# Side-chain changes in a nanobody against PTS sugar transporter subunit IIB

The target is PTS sugar transporter subunit IIB from Leuconostoc.

Target sequence: MAMGNKKLLLVGDQTPTITRLVSAIKKAATAQEKSYTIVVTSHSHVDEQLRAVQPDIVLLTPQLAYLKAEMQRQTDEFGVPLAVIKLSDYTQMTGANILLTAEQMIIT

Starting nanobody, numbered sequentially rather than by an antibody scheme: QLQLVESGGGLVQAGGSLRLSCTASGSIYEAGWFRQGPGKEREFVAYIKWSGGSTYYADSVKGRFTISRDNAKNTLYLQMNSLKSEDTAVYYCAATEFDDDTFHVWGKGTRVTVSS

Computed backbone of the complex, before any changes:
């Protein structure tokens, strides 16, 4: 199945906000009968986690958008798409929108 | 090309107030404040939609900080009240020119130090 278990690497510090965001994404995935593995990492460990997790997509939290160019170089090396989470989705925990963005990037 | 310049940072005692300004050289769709404390990753503080004026705040600053804008001066403000030592950081202004929300334009930052 093309939409089977996917691995998502979420870049940001382990904060209560990030924990709630992960829950919102998982809830949206469950509602759509999809299975996602979500791994959270700090921006300084992205290269390690790309190797260890082999994710299908990397999502960058909006407060780290200033690192997008550097992160893109790392993800390009592994052939993994990168997207930046919209600030509105981050602040409002709209997991369905975040999931849609991830899936659009994986398909393309 | 959109440029952002912050000002208003400084040293302030805990419990005090400070107002930050960010002047933009061009069109803005959304703008916000972010901060980076010593040894920490950059974090979201507040943002405002330029049209309609909807505001959003991080939990750590709700009730103490107020984001606003002045369209005539093309300027974003952050009013910071009841300051705490954990508010010590470099504060960055950031903006988007479109509704895609990928904050690609950033200021150089202004330092706020809250002394006890």
């Amino acid at each position: 199945m093309a939409m089977g278990n996917k691995k998502l690497l979420l870049v940001g510090d382990q904060t209560p906000t990030i924990t709630r965001l992960v829950s919102a994404i998982k809830k949206a995935a469950t509602a759509q009968e999809k299975s996602y593995t979500i791994v959270v990492t700090s921006h300084s460990h992205v290269d390690e986690q790309l190797r260890a997790v082999q994710p299908d997509i990397v999502l960058l939290t909006p407060q780290l958008a200033y690192l997008k160019a550097e992160m893109q170089r790392q993800t390009d090396e592994f052939g993994v798409p990168l997207a930046v989470i919209k600030l509105s989705d981050y602040t409002q925990m709209t997991g369905a929108n975040i999931l849609l963005t991830a899936e659009q990037m994986i398909i393309t | 090309q959109l440029q952002l310049v912050e000002s208003g940072g400084g040293l302030v005692q805990a419990g005090g107030s400070l107002r930050l300004s960010c002047t933009a050289s061009g069109s803005i769709y959304e703008a916000g404040w972010f901060r980076q404390g010593p040894g920490k990753e950059r974090e979201f503080v507040a943002y405002i939609k330029w049209s309609g004026g909807s505001t959003y705040y991080a939990d750590s600053v709700k009730g103490r900080f107020t984001i606003s804008r002045d369209n005539a001066k093309n300027t974003l403000y952050l009013q910071m009240n009841s300051l705490k030592s954990e508010d010590t950081a470099v504060y960055y202004c950031a903006a988007t020119e479109f509704d895609d929300d990928t904050f690609h334009v950033w200021g150089k930052g202004t330092r706020v130090t809250v002394s006890s």

All structures and binding outcomes described here are computed predictions, not measurements.

## The binder's CDR3 loop and positions 30 and 56

The first design puts D99P+F103D on the binder, and predicted affinity rises relative to the start. In CDR3, the third antigen-binding loop, F103 lies against target L87, whereas D103 forms a salt bridge with target K68. D99 only grazes target K86, while P99 makes a backbone hydrogen bond to it. Elsewhere, binder E41 loses its contact with target L64 and a hydrogen bond to the backbone of target D13, and binder Y56 loses its hydrogen bond to target Q92.

The new links to the lysines may outweigh these losses, though neither change can be credited alone. Both carry forward into the baseline, the best design so far, on which each new design is built and against which it is judged.

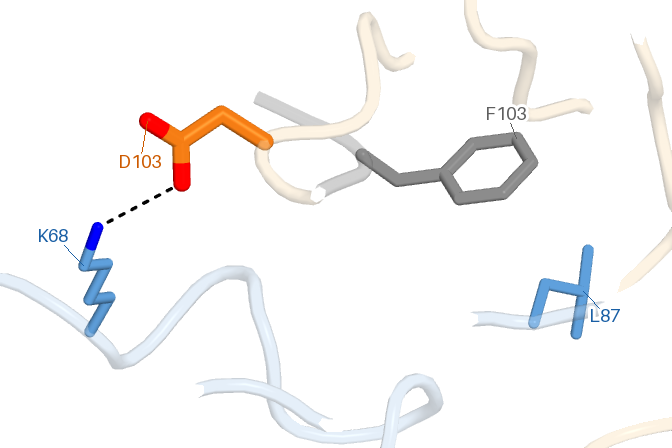
F103D beside target K68 and L87, with the old side chain in gray, the new one in orange and target residues in blue. These views use one predicted model apiece and draw its polar contacts as dashes; the description keeps to bonds found in a majority of the models.

The E30Y variant shows far poorer predicted binding. Binder E30 sits just within reach of target L87 and S88, and with tyrosine there the binder cannot be placed reliably. The ring may be too bulky, or the negative charge may matter. The baseline keeps E30.

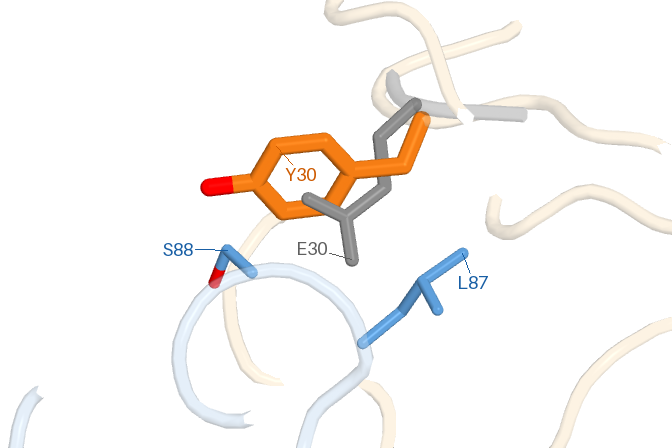
E30Y laid onto the baseline's pose, near target L87 and S88.

D101N is judged worse than the baseline in predicted binding. D101 now only brushes target K86, and N101 has no consistent partner. Binder E41 also loses its hydrogen bond to target H43, and binder F44 its packing against target L87. Asparagine keeps aspartate's size without its charge, but the cost could lie in those other losses as much as at position 101.

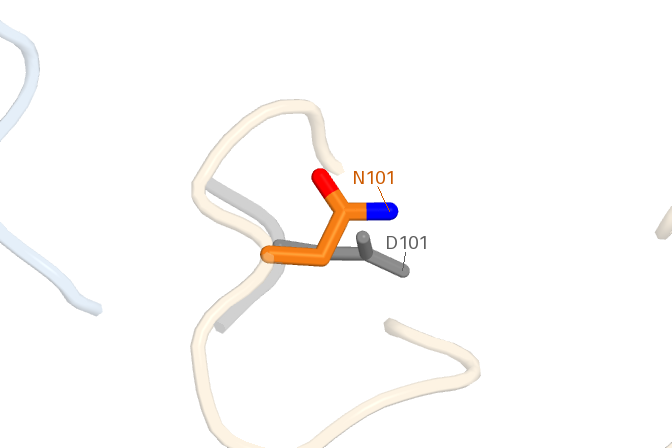
D101N, with no target residue close enough to be drawn.

With Y56W+D101R, the binder is expected to bind about as tightly as the baseline. Y56 rests on target T91, and the larger W56 reaches target Q92 as well. R101 gives up the faint contact with target K86. Binder E41 and T102 gain packing on target L64 and K86 respectively, while binder D103 loses its salt bridge. Gains and losses may cancel, and an acid at 101 appears dispensable in this combination. Neither change is kept.

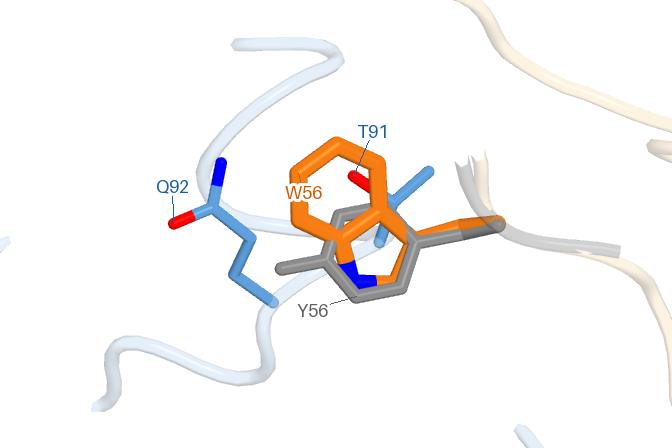
Y56W beside target T91 and Q92.

E30M+Y56N is predicted to make the binder bind far worse. It replaces the acid near target L87 and S88 with a hydrophobic chain, and the ring on target T91 with a small amide. No trustworthy pose emerges, so contacts cannot divide the blame.

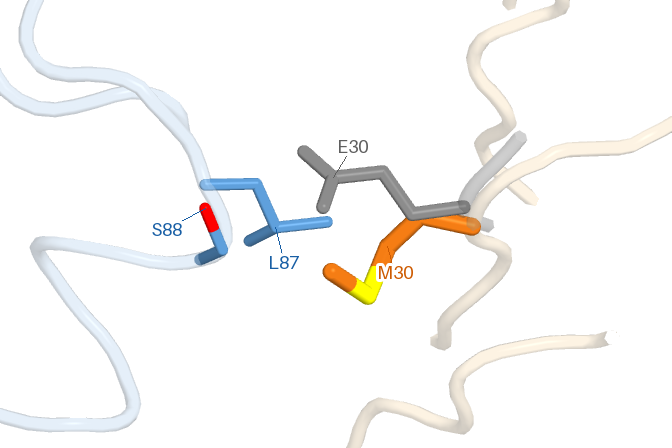
E30M near target L87 and S88.

## Around target L87 and T91

With Y47R on the binder, computed affinity falls below the baseline. Y47 spreads across target L87, S88 and T91. R47 keeps L87 and T91 and adds a hydrogen bond to the latter, but loses S88, while binder E30 gains packing on target L87. A flat ring probably covers this helical patch better than a flexible, charged chain, and a new hydrogen bond need not repay the cost of drawing a charge out of water.

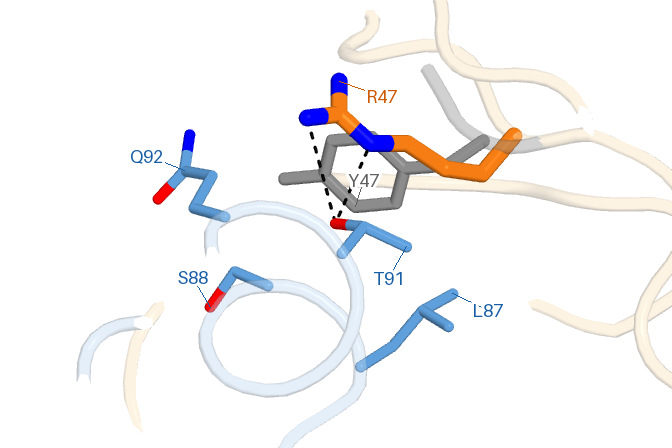
Y47R among target L87, S88, T91 and Q92.

The H104D variant shows poorer modelled binding. In CDR3, H104 lightly touches target P62, A65 and L87, and the shorter D104 no longer reaches A65. All three have nonpolar side chains, so a carboxylate probably finds little here to replace the water around it.

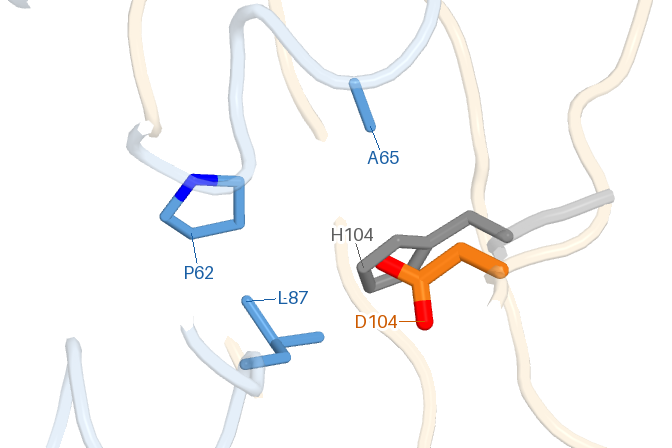
H104D facing target P62, A65 and L87.

Set against the baseline, A31V+H104W is also predicted to bind worse. W104 packs against target L87 but lacks histidine's light contacts with target P62 and A65, and V31 loses alanine's slight touch on L87. Tryptophan may be too large to settle among all three, although the change at 31 could equally be responsible.

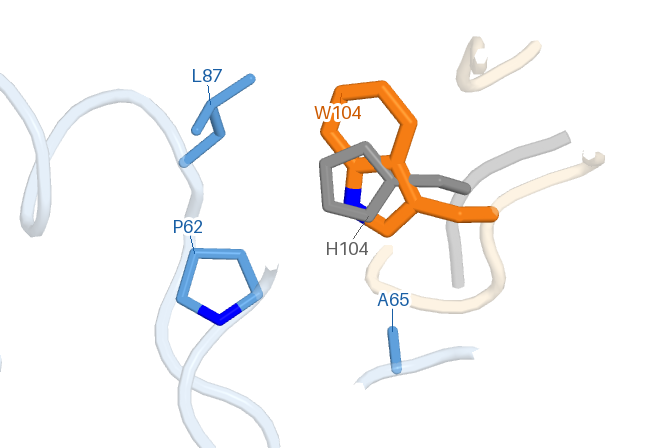
H104W facing target P62, A65 and L87.

With Y56R+D101E, the binder is expected to bind less tightly. R56 lies on target T91 as tyrosine does, and E101 grazes target K86 as aspartate does. The contacts do not explain the drop, and the baseline stands.

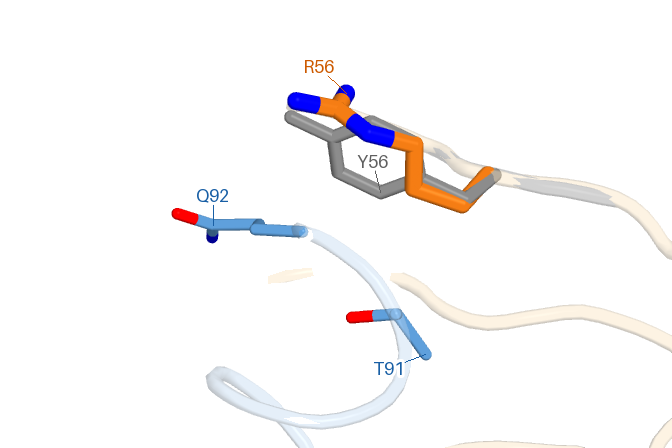
Y56R beside target T91 and Q92.

H104F is predicted to make the binder bind better. Where histidine only skims target P62, A65 and L87, phenylalanine packs against all three, and binder T102 gains packing on target K86. A nonpolar ring slightly larger than histidine seems to match this patch, which neither aspartate nor tryptophan fully spans. H104F joins the baseline.

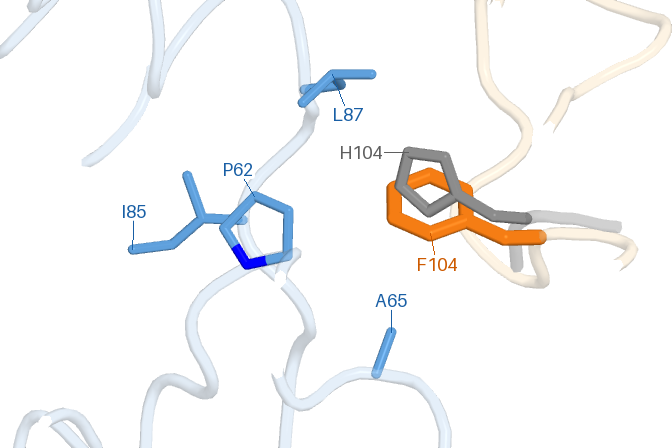
H104F among target P62, A65, I85 and L87.

## The binder's side chains near target K86, S88 and T91

E30D+S51V leaves predicted affinity about level with the baseline. The shorter D30 loses glutamate's slight contacts with target L87 and S88, and binder position 51 has no stable contact before or after. Binder F104 also loses its packing on target P62 and A65, so the contacts do not account for the tie. The contrast with E30Y suggests that keeping a negative charge at 30 may matter more than touching the target. Neither change is retained.

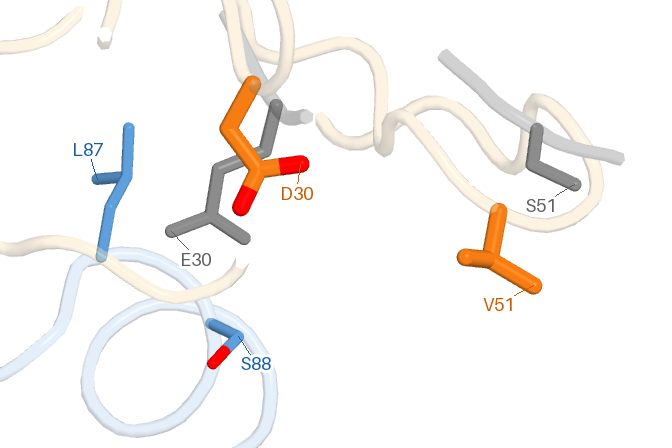
E30D+S51V, with target L87 and S88.

The Y56K+P99E variant shows better predicted binding. K56 rests on target T91 as Y56 does, and E99, like P99 in this baseline, only brushes target K86. The contacts offer no clear explanation. Another acid near that lysine might help through longer-range attraction, but neither change is tested alone. Both enter the baseline.

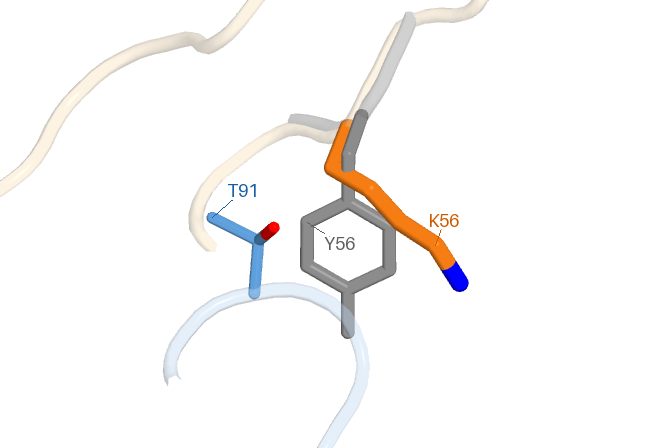
Y56K beside target T91.

E30K+T102D is judged far worse in predicted binding than this new baseline. It reverses the charge near target L87 and S88, and puts a carboxylate where T102 packs against target V84 and K86. Either could be costly, and the modelled complex is too uncertain to show new contacts.

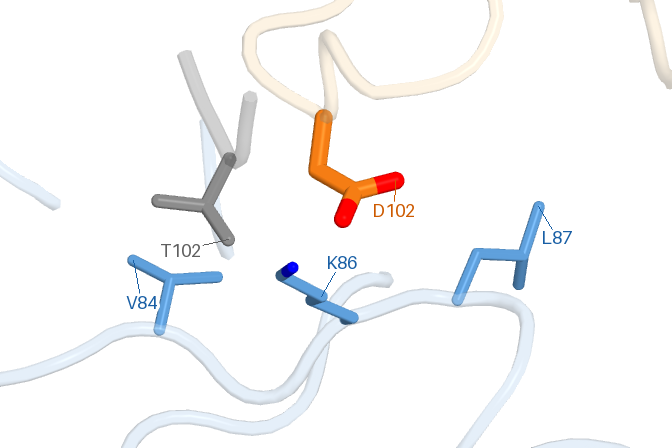
T102D near target V84, K86 and L87.

## The binder's rings at 47 and 104, and positions 30 and 32

With F104P, the binder is expected to bind far less tightly. Of phenylalanine's three target partners, P62, A65 and L87, proline keeps only A65. Binder F44 also comes off target L87, and two salt bridges disappear, from binder D59 to target R20 and from binder D100 to target K86. Binder E30 gains packing on target L87 and S88 and a hydrogen bond to the S88 backbone, without making up the difference. Proline offers less surface and restricts the backbone, so it may both uncover the patch and reshape CDR3.

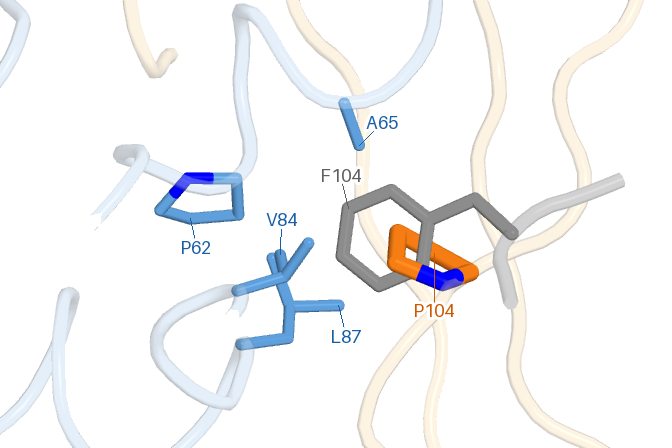
F104P among target P62, A65, V84 and L87.

Y47P+F104I is predicted to weaken binding greatly. It removes the ring on target L87, S88 and T91 together with the ring on target P62, A65 and L87, and no dependable pose remains. Proline may distort the binder's framework strand, and branched isoleucine may cover less than phenylalanine, but their effects cannot be separated.

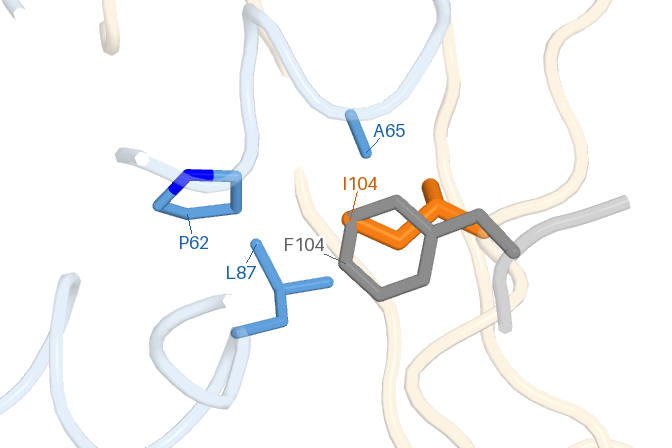
F104I near target P62, A65 and L87.

With Y47I+E99K on the binder, computed affinity drops far below the baseline. The tyrosine covering target L87, S88 and T91 is gone again, and a positive charge replaces the acid near target K86. Lost packing and charge repulsion are both plausible, though the binder's placement is too doubtful to confirm either.

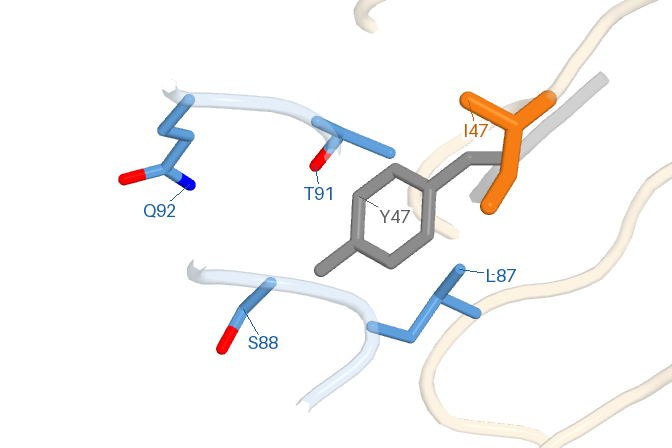
Y47I near target L87, S88, T91 and Q92.

The E30V+G32F variant shows far poorer predicted binding. In the baseline, E30 skims target L87 and S88, and G32 just reaches L87. The variant has no reliable pose. Losing the acid may hurt, as may forcing a ring into the space beside a glycine. The baseline is unchanged.

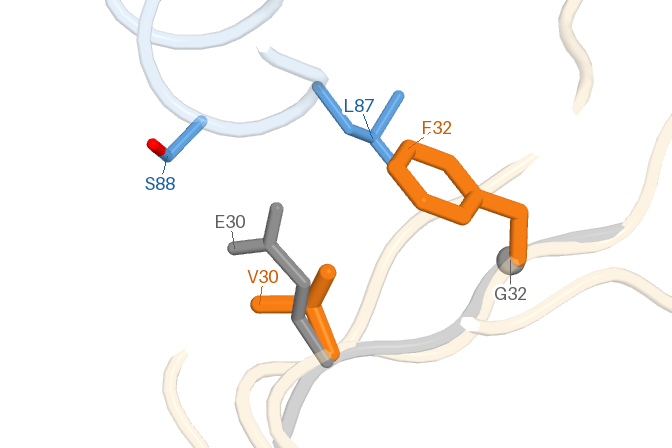
E30V+G32F laid onto the baseline's pose, near target L87 and S88.

## The whole interface

The best design overall carries Y56K+D99E+F103D+H104F relative to the start, with position 99 passing through proline on the way. It is predicted to bind far better than the starting nanobody, and its modelled interface is moderately confident.

Final sequence: QLQLVESGGGLVQAGGSLRLSCTASGSIYEAGWFRQGPGKEREFVAYIKWSGGSTKYADSVKGRFTISRDNAKNTLYLQMNSLKSEDTAVYYCAATEFEDDTDFVWGKGTRVTVSS

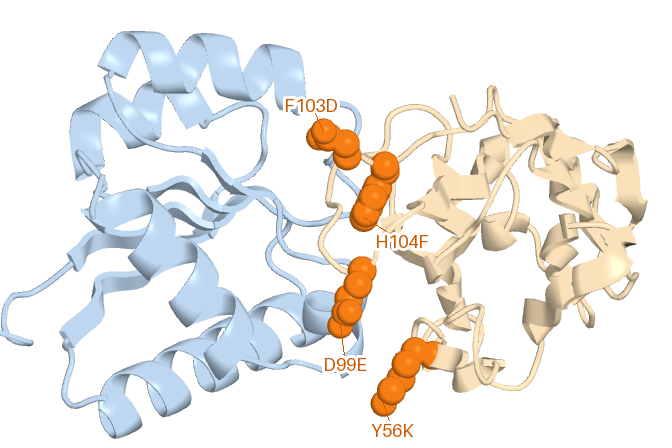
The final complex, with the target in pale blue, the binder in pale orange and side chains that differ from the start as orange spheres.

The predictions favor a binder that surrounds target L87 with aromatic rings, here F34, F44, Y47 and F104. Single changes support phenylalanine at 104, spanning target P62, A65 and L87, and tyrosine at 47, covering target L87, S88 and T91. Binder T102 adds packing on target V84 and K86, while binder R42 and W106 meet target Y66 and binder E41 hydrogen-bonds to target H43. Binder F34, E41, R42, F44 and W106 are never varied, so their preferences remain untested.

Around this core, the predictions favor acids that meet the target's basic residues: binder D103 with target K68, binder D100 with target K86, and binder D59 with target R20. Binder K56 and E99 are favored as a pair. An acid at binder position 30 looks worth keeping despite its sparse contacts, since every design without one fares far worse, although only E30Y isolates that position.

The predictions disfavor aspartate or proline at binder position 104, arginine at 47 and asparagine at 101. Tryptophan or isoleucine at 104, proline or isoleucine at 47, lysine at 99, aspartate at 102 and a large ring at 32 also call for caution, though each is seen only alongside another change.